Scientist: What surface does this minibinder cover?

Colleague: A mostly helical face of ribosomal RNA small subunit methyltransferase E from Devosia, where a hydrophobic patch lies among charged side chains. The structures and binding changes discussed here all come from computation, with nothing measured in a lab.

Scientist: The target sequence is: MPRSHASLPRLYVDFDLGEAMTATLSREHVVYLVTVLRRKEGDGVILFNGRDGAWACRLTDVSRKAVTVEAEARVADQTPPSYLWFGFAPLKVGRLDYLVQKATEMGAGIIQPVMTRFVQGGPPKPDKLFANIVEAAEQCEVLSVPRLESHVSLVDLVRDWTGFHGDRCLLFCDESALSGSPVGALQGLDPDRRVGVLIGPEGGFSDEERALLLAQPFVLPISLGPRILRADTAGVAALAVVQATIGDWR

And the binder starts as: MDEREARRLLLRAVRLFFRFIKENEDKEQFKDPDFLDDLTLDFLEGLLDVLDQFSEEEIREILRDTVGSRGFDEDDAEEVFDLYMEARRAR

Computed backbone of the complex, before any changes:
């Protein structure tokens, strides 16, 4: 019997997936599928883990306490890893969640909090960031699930950039940049050069932080137009320009 | 289950639950408050042993954080918390 895979729940799992694989689902997935969605033996679910593609699986041995799944077919091949680095200064709670989910949807491969002077509050909790990444990946069919890096100070990020990032170009979204079109700046890069995007907090970067970044040979300042963009808008816009110009939208 | 794993599990479960409610909020069944209460109680009962590992304040915090990004408000989070307390006392 034909069944649309588009209507199946899509869930991120941490176990290996492959032909004829069976596994026991985690508690949160059991409660979701059985209690909330009222699914039964023989019902389908799409599972992915960021490395084995997406698999159509069948629920077996279904109860309120335990569910086993059996993998039936790979329905999407694993996509290549994304090397797009997305660094962001933590935003206030609602905007933080939005930005992390949108970075995942937009194809960031690495997501890292960057602590800057005007950030309000402490470093965001990794479990919350990971939950946002997974939620976006489930809802938007992202198979190359971003890797979450530990937070870092801007000073340490800049000091250690070449050691960790090699020749990656860091796109710095600077409201005072005079580069003209960001498309032109990006088209001037070597086509194979990896890039990263850095977005500041609601209050922006301090003069000292801006000077630190602009002094670096790996930093490319860009301007996102003549209006001030709020940080979460700027993040999405910068990622869109990167993907459209040198990324996977081409 | 250690505390970090239990917190990750609970955070994921609550996010999945509110996502489902939001996706179905326009359906007639989901406009019936008795249906929503029953569904919410079933969800919470499936997690009581996990929820019992956290203080009442921690559970409130998780619920408030989850609703803030999904178009629910703090009253919705408090309603779910009240149902948790009812489910807990009934055990």
């Amino acid at each position: 019997m034909p069944r649309s895979h588009a209507s199946l729940p899509r869930l991120y799992v941490d176990f290996d997936l492959g032909e004829a694989m069976t596994a026991t689902l985690s508690r949160e997935h059991v409660v979701y599928l059985v209690t909330v969605l009222r699914r039964k033996e023989g019902d389908g679910v799409i599972l992915f883990n960021g490395r084995d593609g997406a698999w159509a699986c069948r629920l077996t041995d279904v109860s309120r306490k335990a569910v086993t799944v059996e993998a039936e077919a790979r329905v999407a091949d694993q996509t290549p890893p994304s090397y797009l680095w997305f660094g962001f200064a933590p935003l206030k709670v609602g905007r933080l969640d939005y930005l992390v989910q949108k970075a995942t949807e937009m194809g960031a491969g690495i997501i890292q909090p960057v602590m800057t002077r005007f950030v309000q509050g402490g470093p965001p909790k990794p479990d919350k960031l990971f939950a946002n990444i997974v939620e976006a990946a489930e809802q938007c069919e992202v198979l190359s699930v971003p890797r979450l890096e530990s937070h870092v100070s801007l000073v340490d990020l800049v000091r250690d950039w070449t050691g960790f990032h090699g020749d990656r170009c860091l796109l710095f979204c600077d409201e005072s940049a005079l580069s003209g079109s960001p498309v032109g700046a990006l088209q001037g890069l070597d086509p194979d050069r990896r890039v990263g995007v850095l977005i500041g907090p609601e209050g922006g970067f301090s003069d000292e932080e801006r000077a630190l970044l602009l002094a670096q040979p790996f930093v490319l300042p860009i301007s996102l137009g003549p209006r001030i963009l709020r940080a979460d808008t700027a993040g999405v816009a910068a990622l869109a320009v990167v993907q459209a110009t040198i990324g996977d939208w081409r | 289950m250690d505390e970090r794993e239990a917190r990750r599990l609970l955070l994921r479960a609550v996010r999945l639950f509110f996502r489902f409610i939001k996706e179905n909020e326009d359906k007639e069944q989901f406009k019936d408050p008795d249906f929503l209460d029953d569904l919410t109680l079933d969800f919470l009962e499936g997690l009581l042993d996990v929820l019992d590992q956290f203080s009442e304040e921690e559970i409130r915090e998780i619920l408030r954080d989850t609703v803030g990004s999904r178009g629910f408000d703090e009253d919705d989070a408090e309603e779910v918390f009240d149902l948790y307390m009812e489910a807990r006392r009934a055990r």

The first step is L11I/D26G. What happens?

Colleague: The pair is predicted to bind better and gives us our working design. In binder helix 1, L11 rests against target D127 and A131, which I11 only grazes. Loop position 26 has no lasting target contact either way. Elsewhere, binder R12 gains contact with target V134, and binder E61 forms a salt bridge with target K125. The binder may settle differently, but neither swap can be credited alone.

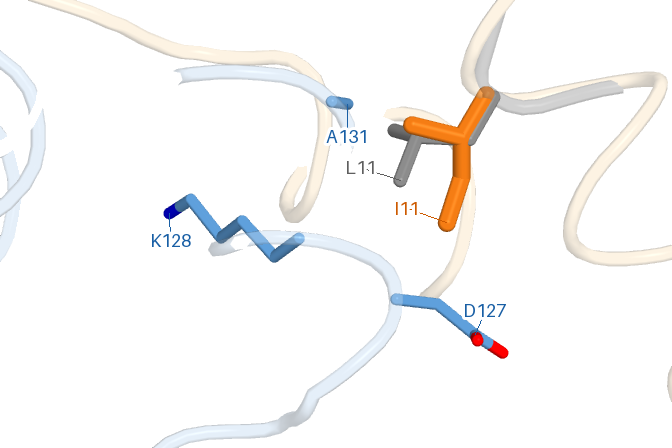
L11I near target D127, K128 and A131, with the old side chain gray, the new one orange and target residues blue. These views use one predicted model apiece and draw its polar contacts as dashes; the text counts only contacts that most of the models share.

Scientist: What about G46E, in helix 2?

Colleague: Predicted affinity is higher, so E46 is carried forward. Glycine offers only a backbone hydrogen bond to target R27. Glutamate keeps that, lies against target V31 and T35, and forms a salt bridge with target R64. Its carbons probably fill unused space while its charge suits the basic neighbor, outweighing a few contacts lost elsewhere.

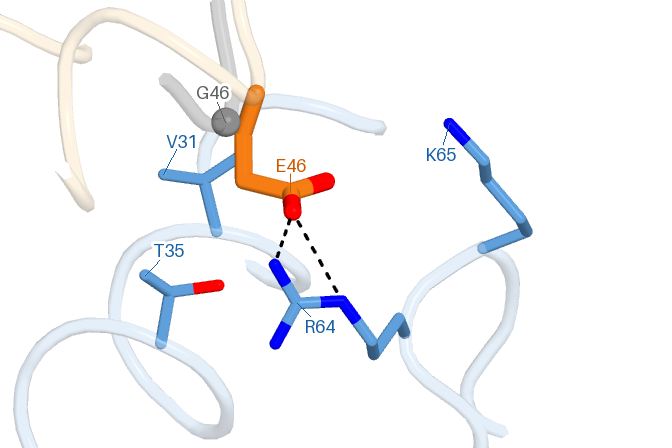
G46E with target V31, T35, R64 and K65.

Scientist: And R7K/L47F/V50D?

Colleague: That variant is predicted to bind far worse. Binder position 7 makes no stable contact before or after. In helix 2, F47 presses on target V31, which leucine only brushed. D50 pairs with target R27, but binder D49 loses its own bridge to that arginine. Trading partners may gain nothing, though the contacts don't explain so large a drop.

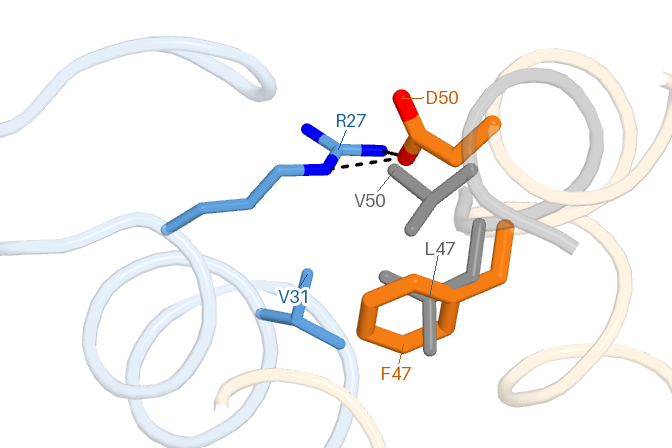
L47F and V50D with target R27 and V31.

Scientist: How does F20H fare?

Colleague: Predicted binding is about the same, and F20 stays. Either ring, projecting from helix 1, sits against target V36 and L37, so this spot seems to accept a more polar ring.

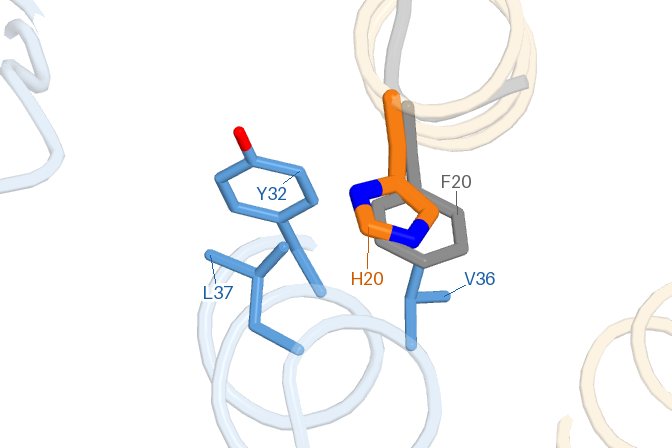
F20H with target Y32, V36 and L37.

Scientist: What does R15F do?

Colleague: It makes predicted affinity much lower. From helix 1, R15 touches target A131, hydrogen-bonds to N132 and forms a salt bridge with E135. With phenylalanine, the binder has no reliable placement. A bulky, wholly nonpolar ring may be a poor match for these polar surroundings.

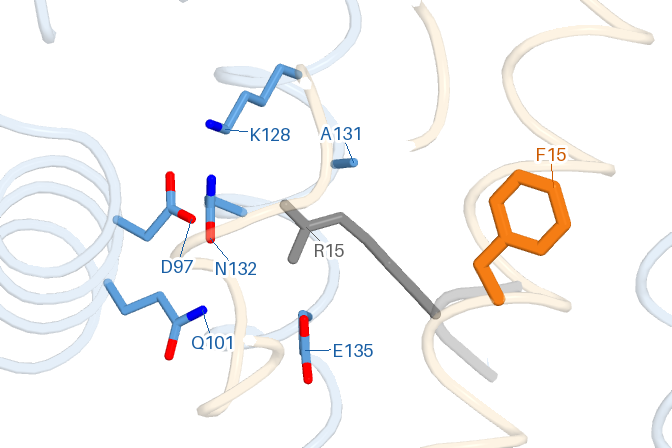
R15F laid onto the earlier design's pose, with target D97, Q101, K128, A131, N132 and E135.

Scientist: Then V50L?

Colleague: There is no real change in predicted affinity, so we keep valine. Both side chains only skim target R27, and the extra carbon apparently finds little to do.

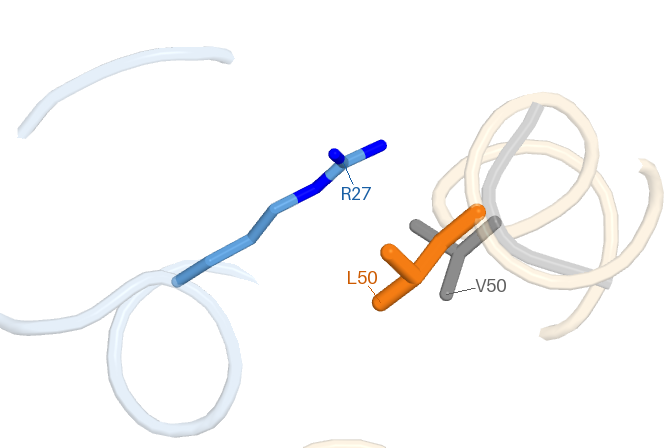
V50L beside target R27.

Scientist: What comes of R8E/E46L/S69I?

Colleague: The combination is predicted to bind much worse, and its pose is uncertain. In the working design, R8 lies against target D127, E46 pairs with target R64, and S69 in helix 3 touches target D97. The swaps put like charges together, remove a salt bridge and place a hydrophobic group by an acid. Any of these could be responsible.

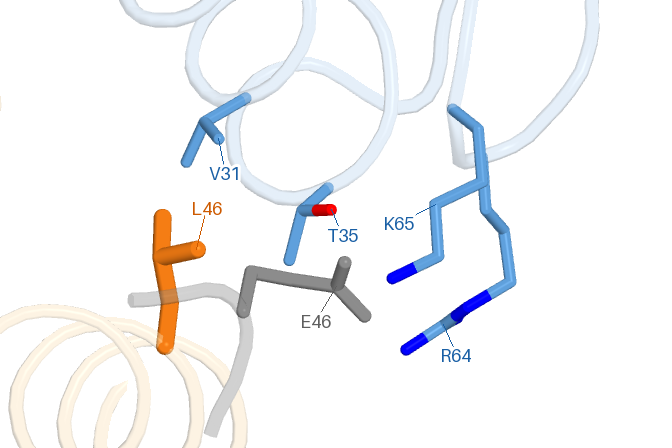
E46L laid onto the earlier design's pose, with target V31, T35, R64 and K65.

Scientist: And R70H, in helix 3?

Colleague: Predicted affinity holds about level, and the swap is not adopted at this step. Arginine's salt bridge with target E135 gives way to a hydrogen bond and close contact from histidine, suggesting that a full positive charge is optional here.

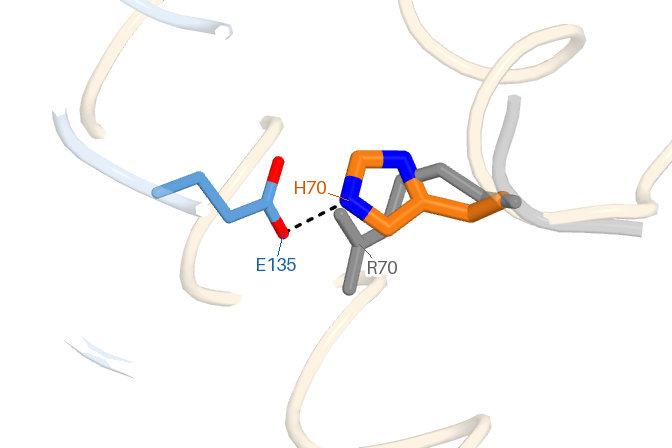
R70H beside target E135.

Scientist: Where does L47D/S69T leave us?

Colleague: With far lower predicted affinity and no dependable pose. Binder L47 lightly touches target R27 and V31, while S69 meets target D97. Aspartate puts a charge by the hydrophobic patch and could disturb the binder's own packing; threonine adds a branch that might crowd its site. We can't separate their effects.

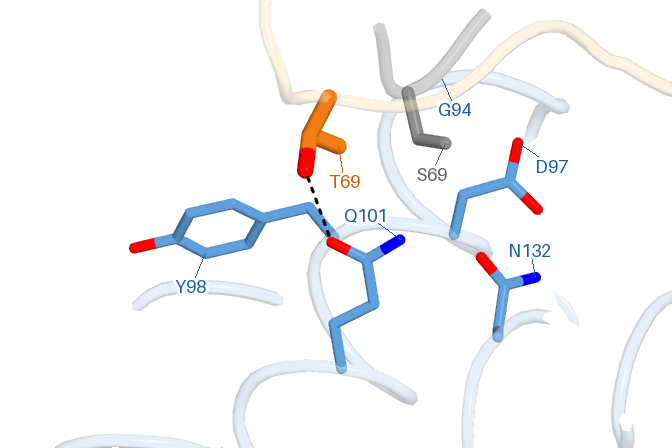
S69T with target G94, D97, Y98, Q101 and N132.

Scientist: How about A13N/S69K?

Colleague: This pair is predicted to bind worse. In helix 1, N13 keeps alanine's contact with target E28, hydrogen-bonds to its backbone and reaches target V31. K69 adds a salt bridge with target D97. However, binder R19 loses contact with target E138, and binder D65 loses a bridge to target K125. The new bonds may come at the expense of the wider fit.

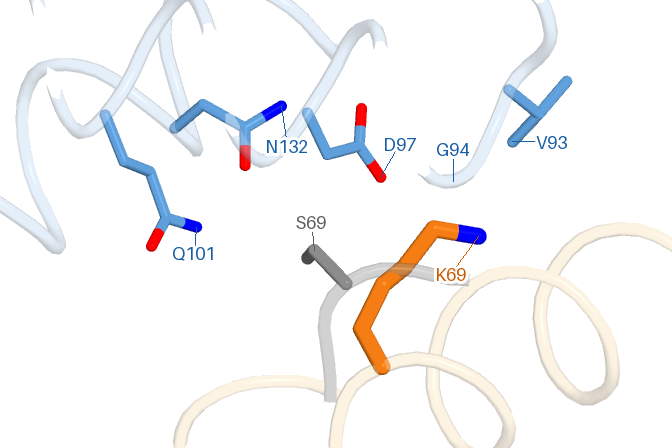
S69K with target V93, G94, D97, Q101 and N132.

Scientist: Next is R12N/F43M/D49E.

Colleague: Binding is predicted to be essentially unchanged, so the working design stands. N12 still touches target E28, and E49 preserves the bridge to target R27. In helix 2, M43 rests on target V36 where phenylalanine rested on V31. Each replacement seems able to do a similar job.

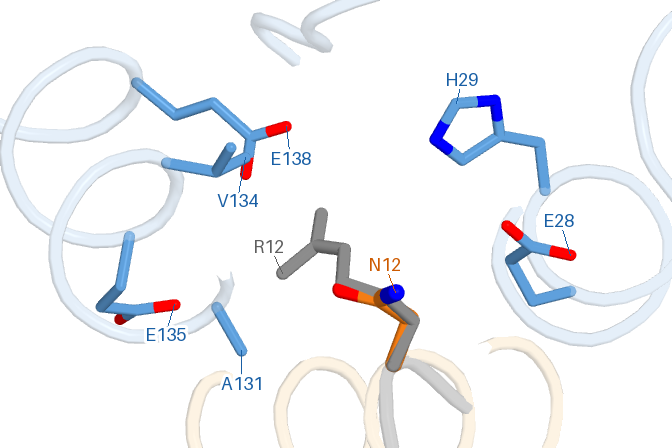
R12N with target E28, H29, A131, V134, E135 and E138.

Scientist: What of R15F/E45N/R70H?

Colleague: Predicted affinity is far lower, with no trustworthy pose. Binder E45 had no regular target contact, while R15 and R70 both paired with target E135. R15F is the likeliest cause, since it produces a similar drop alone and R70H does not.

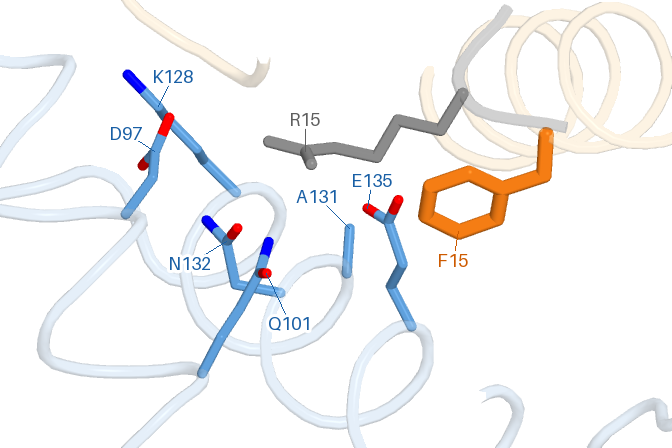
R15F from this variant laid onto the earlier design's pose, with target D97, Q101, K128, A131, N132 and E135.

Scientist: And E23L/S69H?

Colleague: The prediction is for similar binding, and neither swap is kept. In helix 1, E23 grazes target Y32 and Q139, whereas leucine makes no lasting contact. H69 touches target D97 as serine did, so size alone seems not to explain the earlier losses involving position 69.

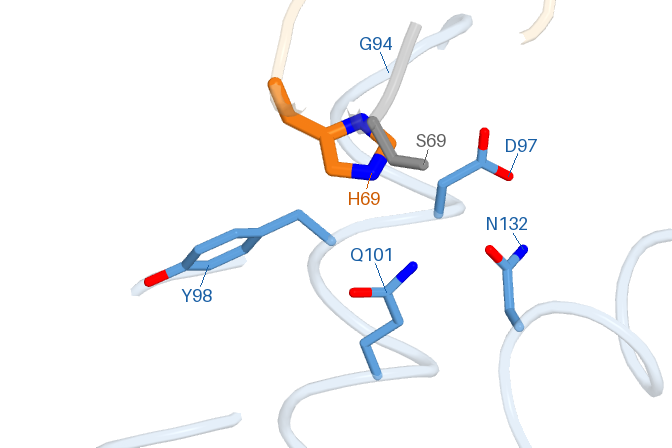
S69H with target G94, D97, Y98, Q101 and N132.

Scientist: What happens with D2S/R15H/R70H?

Colleague: It is predicted to bind better and becomes the working design. Binder position 2, in a loop, stays clear of the target. H15 only brushes target A131, N132 and E135, giving up arginine's bonds, and H70 leans on E135 without a salt bridge. Meanwhile binder L9, I11 and R12 gain contacts with target E28, D127 and V134, respectively. Smaller side chains may let helix 1 seat better, though no swap can claim the gain alone. Position 15 evidently can do without arginine, so phenylalanine's trouble may be its bulk or lack of polarity.

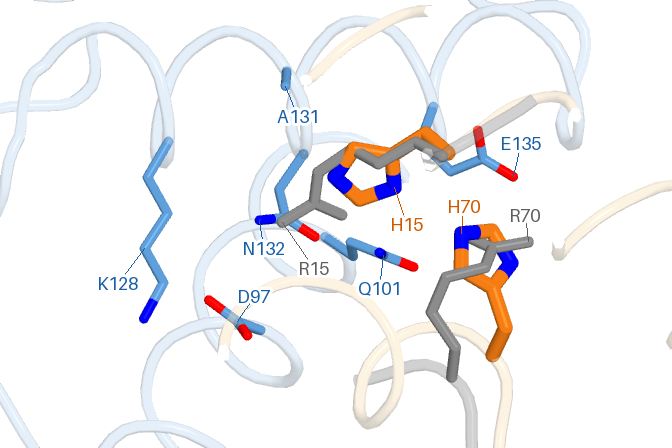
R15H and R70H with target D97, Q101, K128, A131, N132 and E135.

Scientist: And D65E, in helix 3?

Colleague: Predicted affinity hardly moves, so D65 remains. Glutamate keeps the contact with target K128 and extends to target V93, with no apparent benefit.

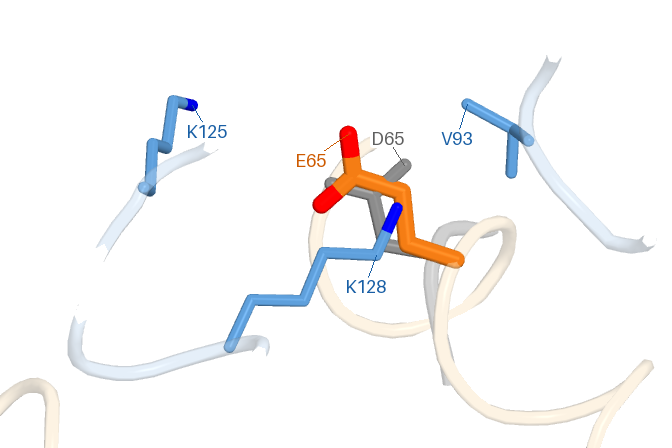
D65E with target V93, K125 and K128.

Scientist: Which design is best overall?

Colleague: The one carrying D2S/L11I/R15H/D26G/G46E/R70H. It is predicted to bind far better than the start, with a confidently modelled interface.

Its sequence is: MSEREARRLLIRAVHLFFRFIKENEGKEQFKDPDFLDDLTLDFLEELLDVLDQFSEEEIREILRDTVGSHGFDEDDAEEVFDLYMEARRAR

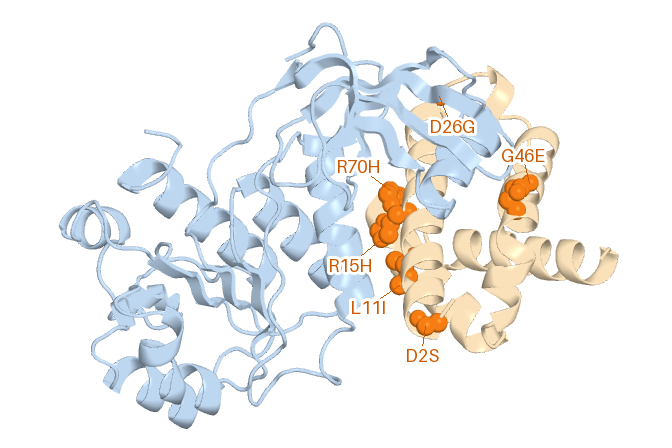
The whole final complex, with the target pale blue, the binder pale orange and side chains that differ from the start as orange spheres.

Scientist: So what does this target want from a binder?

Colleague: The predictions favor hydrophobic cover with matching charges around it. Binder L16, F17, F20 and F43 cover target V31, Y32, V36 and L37, with histidine tolerated at 20 and methionine at 43. Acidic binder residues 42, 46, 49 and 61 meet target R38, R64 and K65, R27, and K125, in that order. Glutamate at 46 is the one gain traced to a single swap. Binder R8 pairs with target D127, and R12 and R19 with target E135 and E138, while histidine can serve at binder positions 15 and 70.

The predictions argue most clearly against phenylalanine at binder position 15. Acids at 8, 47 or 50 and leucine at 46 also call for caution, though each appears only alongside other swaps. An added salt bridge is no guarantee of higher predicted affinity, especially when an existing one is lost.